The target was a TOD1/MUCI70 glycosyltransferase-like domain-containing protein from Mesangiospermae.

Target sequence: MYNIFRYSVWLDSKLRLQSDPLLILEYFLWRKGNEYAISNHYDRHCVWEEVARNKKLNKFNHTIIDQQFAFYQADGLKKFNASDPSKLLPSYVPEGSFIVRAHTPMSNLFSCLWFNEVNRFTPRDQLSFAYTYLKLRRTNPGKQFHLNMFKVQDLIQMTSKPN

Starting minibinder sequence: DKRDDYEAVLVPIRKDGSKAEPRPASTLKLSSAGAEIDIELDADKYKGVEILFYRKGAKEPVASLLLFH

Modelled complex:
Amino acid sequence: MYNIFRYSVWLDSKLRLQSDPLLILEYFLWRKGNEYAISNHYDRHCVWEEVARNKKLNKFNHTIIDQQFAFYQADGLKKFNASDPSKLLPSYVPEGSFIVRAHTPMSNLFSCLWFNEVNRFTPRDQLSFAYTYLKLRRTNPGKQFHLNMFKVQDLIQMTSKPN
Amino acid sequence: DKRDDYEAVLVPIRKDGSKAEPRPASTLKLSSAGAEIDIELDADKYKGVEILFYRKGAKEPVASLLLFH
């Protein structure tokens, strides 16, 4: 009966646009069936780096971080290799301040699995993102899931919030 | 509770590329972590949407996002 496009757009509370009211940014996410778009981290792209950073900043229980990290490695997580021509993601660490998704079966499944990982170990979604995506792709061979990662400064004007 | 300083307006884009009348975002869920905008468009009429972000009370948008299916 209904033929409906459904999208969700997430904006992190720390996202701020600077005060140039004439500046309008145009962002074009859907090139031939894109289903999910998420900002990547400006600096870190490997889960090993993200683990070290969270421990250095004392953000979460280190024992739980270690359990999470060991579990992912045992289940196939590898270091990010920017030079791998067959890599499935341009980065393993999202920034997550801006997310757009179409409500497709694969994007809904990914969102559900990622939510489960956030609840299973630490709530640090940047630690579980790449594992969840790669496992989804490995366990659903032959199914398309078009996830796009983008640099925030390339698509949406924003600045770091001062403390 | 922290307030989101932004408002979102949706401008549906018809299949011929023309823009339909602007309308407020149909759902805006606010939390201390952020905001979620949920969008539903009739796929028989529209091929996409422009999302315009305004600071509360502003007359000019500060950002836009263009989505095509």

All structures and binding outcomes described here were computed, and none was measured.

## Step 1: E40->D

The sequence containing E40->D was predicted to bind more loosely than the starting design, which remained the running best. Binder E40, on strand 3, had lain against target I4 and R6 and formed a salt bridge with R6. The variant could not be placed reliably. Aspartate keeps the charge but is one methylene shorter, so reach probably mattered.

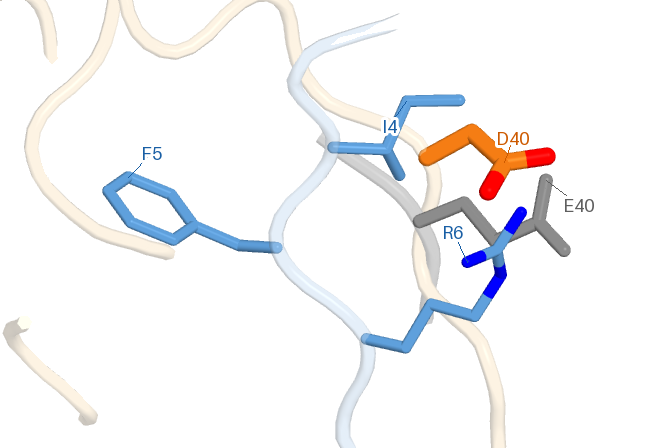
E40->D laid onto the earlier pose, with the old side chain in gray, the new one in orange and target I4, F5 and R6 in blue. Here and below, any dashes link polar atoms that lie close in one sampled model; the text counts only contacts that most of the models share.

## Step 2: I37->E/F53->I

Against the running best, the computed outcome for I37->E/F53->I was a large loss. Binder I37, on strand 3, had paired its backbone with target V9, while F53, on strand 4, had rested on target L11. No dependable complex emerged, and both mutations were dropped. A charge among nonpolar residues, the missing aromatic ring, or both could have been responsible.

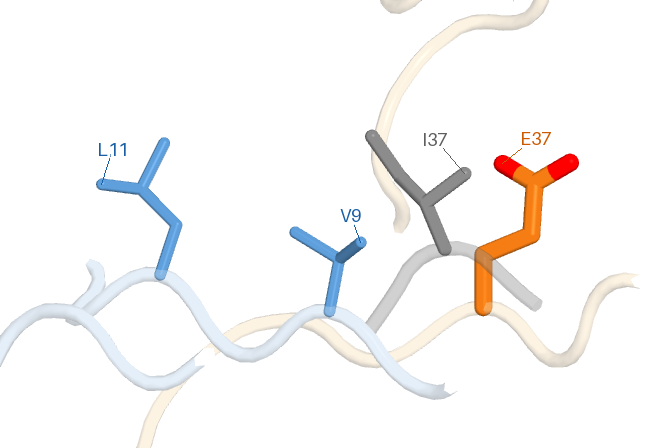
I37->E with target V9 and L11.

## Step 3: L67->M

The binder was changed by L67->M, and predicted binding was severely impaired. On binder strand 5, L67 had nestled among target Y7, L29, W30 and V100. The methionine variant had no well-defined placement and was set aside. Since methionine is also hydrophobic, though longer and more flexible, this patch seemed sensitive to shape.

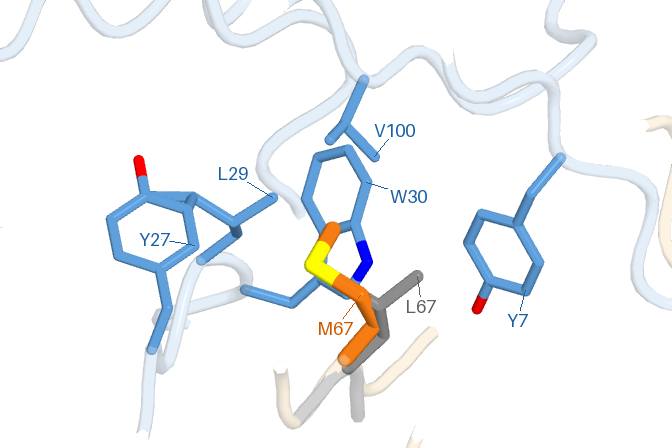
L67->M overlaid on the earlier pose, with target Y7, L29, W30 and V100.

## Step 4: I39->R

Following I39->R, the binder was expected to bind far less tightly, so isoleucine stayed. Binder I39, on strand 3, had met target Y7 through both backbone hydrogen bonding and packing. With arginine, the bound arrangement was uncertain. A long, charged side chain was probably a poor substitute for a compact hydrophobic one that favors strands.

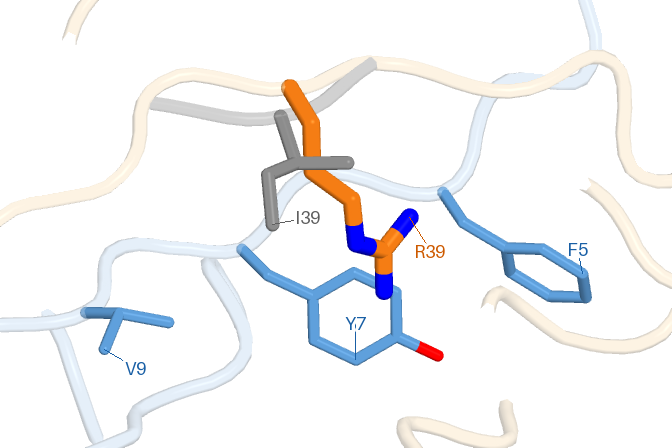
I39->R on the earlier pose, beside target F5, Y7 and V9.

## Step 5: A43->N/R55->Y

The A43->N/R55->Y variant showed much weaker modelled binding than the running best and was discarded. Binder loop residue A43 had hydrogen-bonded to the backbone of target N3 and fitted against N3 and F5. Binder R55, on strand 4, had only grazed target L17. Asparagine may have crowded the loop, but without a trustworthy structure or separate tests, neither mutation could be blamed.

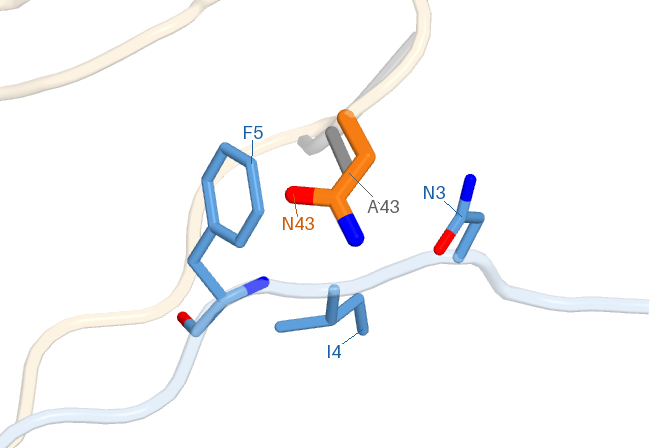
A43->N superimposed on the earlier pose, with target N3, I4 and F5.

## Step 6: L65->F/L67->F

The sequence containing L65->F/L67->F was predicted to bind far more loosely. On binder strand 5, L65 had contacted target F98 and V100, and L67 had covered the adjoining patch around target Y7 and W30. The variant found no convincing fit, perhaps because two rigid rings needed more room than this surface offered. Both leucines were retained.

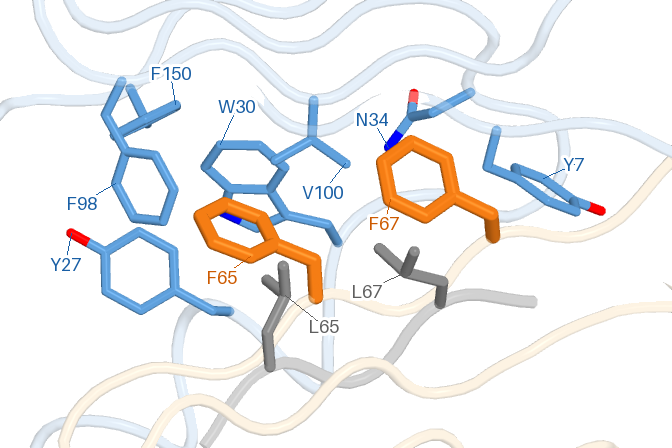
L65->F/L67->F among target residues including Y7, W30, F98 and V100.

## Step 7: L41->D

For L41->D, the computed outcome was a heavy loss, leaving the running best unchanged. Binder L41, on strand 3, had paired with the backbone of target F5 and leaned against that residue. Aspartate's contacts could not be established. It presumably removed useful hydrophobic surface, and its low preference for strands may also have disturbed the pairing.

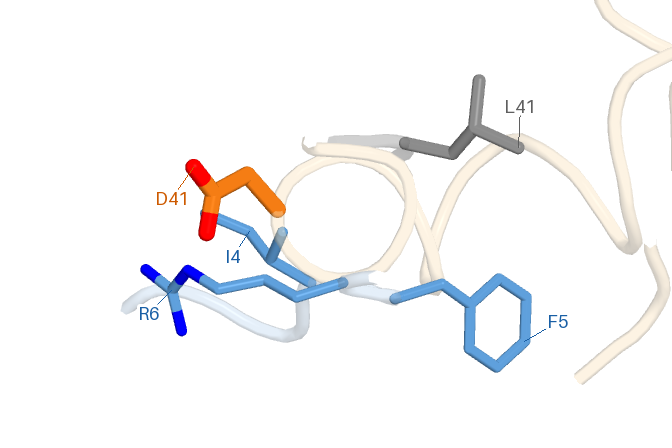
L41->D laid onto the earlier pose, near target I4, F5 and R6.

## Step 8: E36->L/L66->R

The binder was changed by E36->L/L66->R, and predicted binding was enhanced, making this the running best. On binder strand 3, E36 had touched and hydrogen-bonded to target S8, whereas L36 lay against target W10. On strand 5, L66 had only skimmed target Y27, F28 and L29, whereas R66 formed a salt bridge with target E26. Leucine against an aromatic ring and arginine against an acid were both plausible gains, but their contributions were not separated.

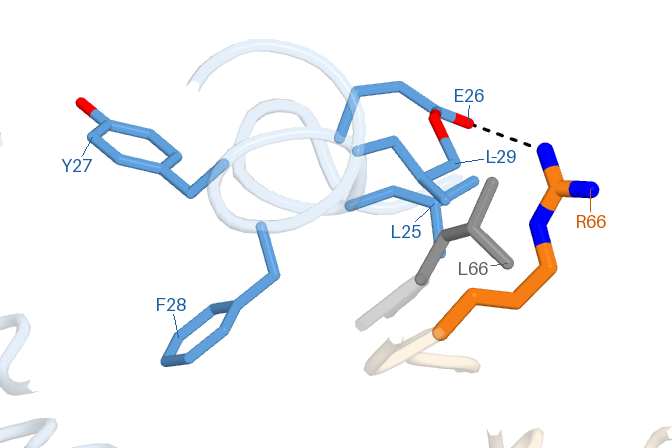
L66->R with target L25, E26, Y27, F28 and L29.

## Step 9: I51->E

Following I51->E, the binder was expected to hold the target far less tightly, and the mutation was dropped. Binder I51, on strand 4, had made only marginal contact with target V9, yet the variant had no reliable bound position. That contact hardly explained the loss. Glutamate may have buried a charge or unsettled the binder's own fold.

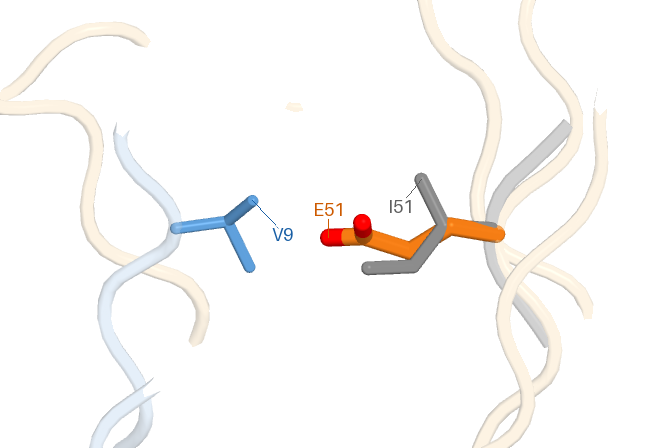
I51->E overlaid on the earlier pose, with target V9.

## Step 10: F68->E

The F68->E variant showed stronger modelled binding and became the running best. Binder F68, on strand 5, had merely brushed target Y7, F28 and L29. E68 lay against target K32, formed a salt bridge with it, and made a backbone hydrogen bond to target W30.

The binder also shifted. Its A43, L65 and L67 picked up packing with target I4, F28 and W30, respectively, while its V62 left target L17 and its L65 left target L25 and F98. Trading an underused ring for an acid near a lysine probably helped, though the shift may have contributed too.

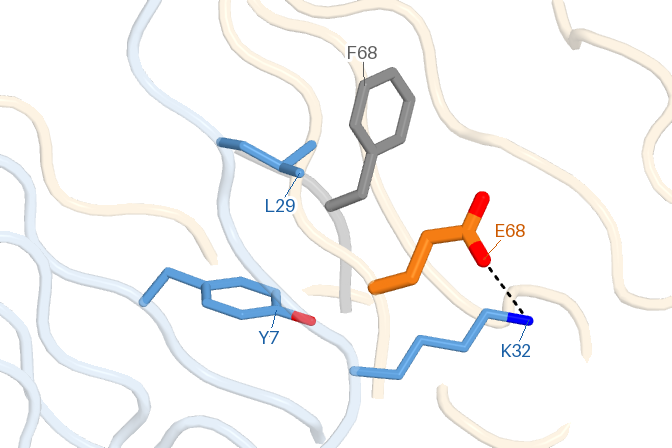
F68->E with target Y7, L29 and K32.

## Step 11: A35->P/I51->V

The sequence containing A35->P/I51->V was predicted to bind much more loosely and was not kept. On binder strand 3, P35 preserved alanine's backbone hydrogen bond with target L11 and added packing there. Binder V51 lost isoleucine's faint contact with target V9, and binder A33 lost a backbone hydrogen bond to target S13. Proline may have strained the neighboring loop, or valine may have left the binder underpacked.

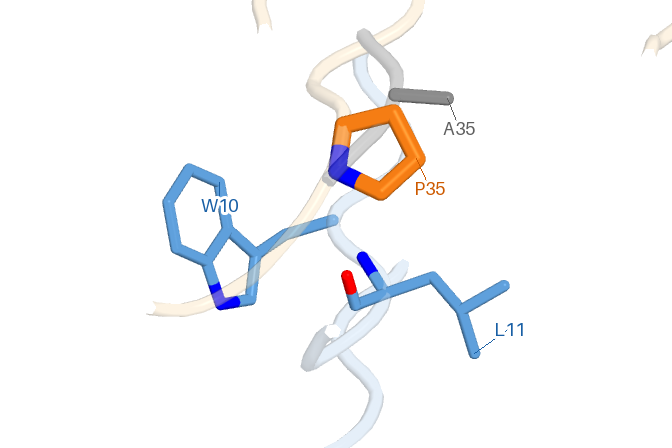
A35->P beside target W10 and L11.

## Step 12: L67->I

Compared with the running best, the computed outcome for L67->I was a loss, so leucine stayed. Binder I67 still touched target Y7, W30 and V100. However, binder A43 lost its packing with target I4, and binder H69 lost its backbone hydrogen bond to target Y7. Branching closer to the backbone may have altered the fit enough to loosen these other contacts.

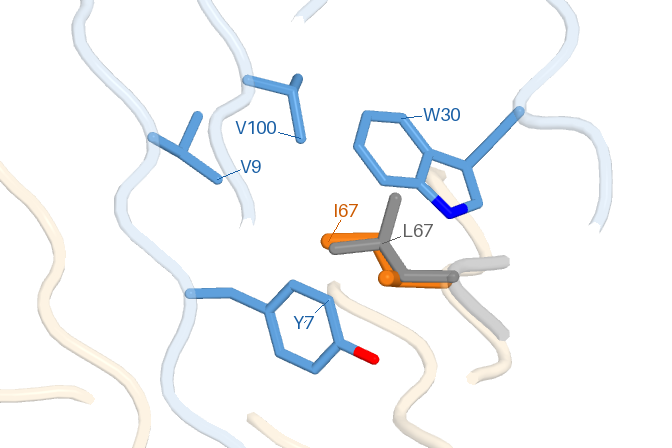
L67->I with target Y7, V9, W30 and V100.

## Step 13: L36->D

The binder was changed by L36->D, which impaired predicted binding. Binder D36 remained against target W10, as leucine had been, but binder L65 lost contact with target V9. A short, charged side chain was probably a poorer partner for the indole ring. Leucine was retained, although this comparison did not establish its advantage over the original glutamate.

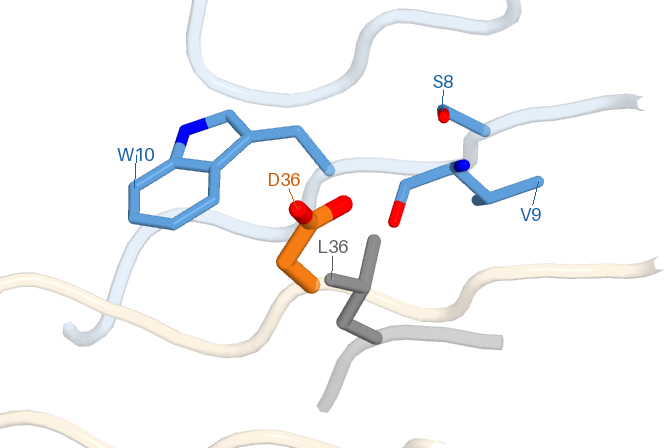
L36->D with target S8, V9 and W10.

## Step 14: A35->I/L67->I

Following A35->I/L67->I, the binder was expected to bind about as tightly as the running best, which it did not replace. Binder I35 kept the backbone pairing with target L11 and added packing against it, while I67 held target Y7 but lost W30 and V100.

In the shifted complex, binder A63 met target L17, and binder R55 hydrogen-bonded to the L17 backbone while approaching the like-charged target R16. Binder A43, L65 and H69 lost their respective contacts with target I4, V9 and Y7. Because L67->I alone had been unfavorable, A35->I appeared to compensate, although it was never tested alongside L67.

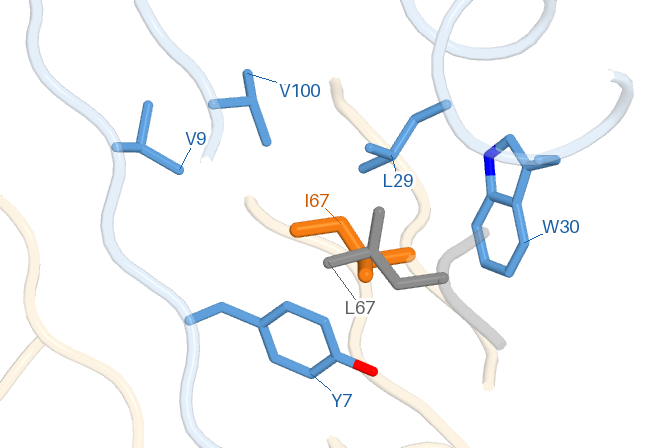
L67->I with target Y7, V9, L29, W30 and V100.

## Step 15: S64->E

The S64->E variant showed stronger modelled binding and took over as the running best. At this position on binder strand 5, serine and glutamate alike made only glancing contact with target L25. The contacts did not explain the gain.

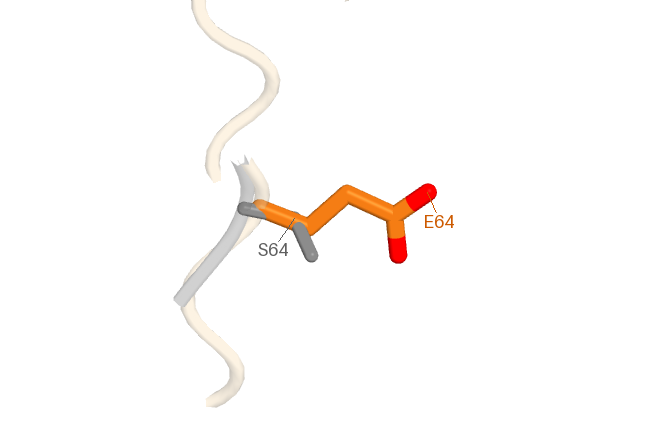
S64->E, with no target residue near enough to draw.

## Step 16: L67->W

The sequence containing L67->W was predicted to bind far more loosely and was rejected. Binder L67 had fitted against target Y7, W30 and V100, whereas the tryptophan variant could not be positioned with confidence. The large ring probably exceeded the space available, consistent with the sensitivity to shape suggested by the earlier replacements here.

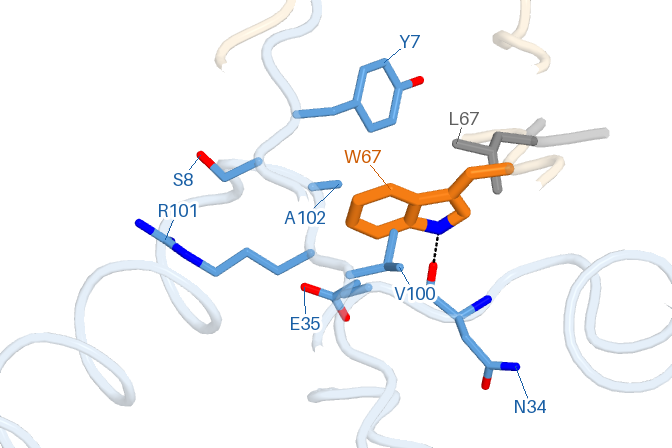
L67->W among target residues including Y7, N34 and V100.

## Step 17: K2->P

For K2->P, the computed outcome against the running best was a loss, and lysine stayed. Binder K2, in the N-terminal loop, had scarcely reached target R16, and proline made no persistent target contact. So small a change at the interface left the result unexplained.

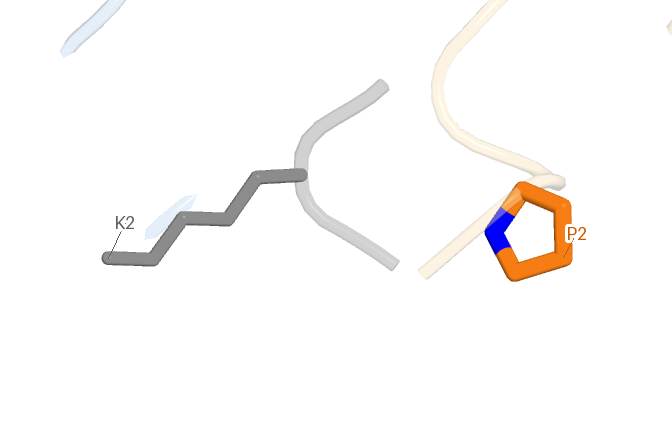
K2->P with the old binder laid onto the new pose and no target residue close enough to show.

## The final design

The overall best was the design from step 15, carrying E36->L/S64->E/L66->R/F68->E. Its predicted binding was far stronger than that of the starting design, and its interface was modelled with confidence.

Final sequence: DKRDDYEAVLVPIRKDGSKAEPRPASTLKLSSAGALIDIELDADKYKGVEILFYRKGAKEPVAELRLEH

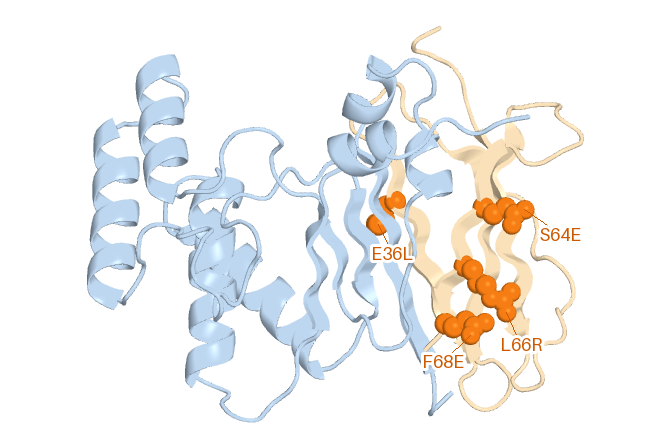
The whole final complex, with the target in pale blue, the binder in pale orange and side chains that differ from the start as orange spheres.

## What the predictions favored

The predictions favored a binder that paired a strand with the target. Binder A33, A35, I37, I39, L41 and A43 formed backbone hydrogen bonds with target S13, L11, V9, Y7, F5 and N3, respectively. Along this stretch, the preferred binder side chains were hydrophobic at 36, 39 and 41, and probably at 37, with glutamate at 40 to reach target R6.

Beside the paired strand, the target appeared to want closely fitted hydrophobic packing. Binder F53 and A63 covered target L22 and L25, binder L65 met target V9 and F28, and binder L67 sat against target Y7, W30 and V100. No replacement tried at 67 improved on leucine.

Glutamate was favored at binder positions 64 and 68, while arginine at 66 was supported only together with L36. The salt bridges first made by R66 and E68 were not evident in the final model, so neither could be considered essential.

The predictions argued against arginine at binder position 39, acids at 41 or 51, aspartate at 36 or 40, proline at 2, and methionine, tryptophan or an uncompensated isoleucine at 67. Proline at 35, glutamate at 37, asparagine at 43 and phenylalanine at 65 also warranted caution, though each was tested only alongside another mutation.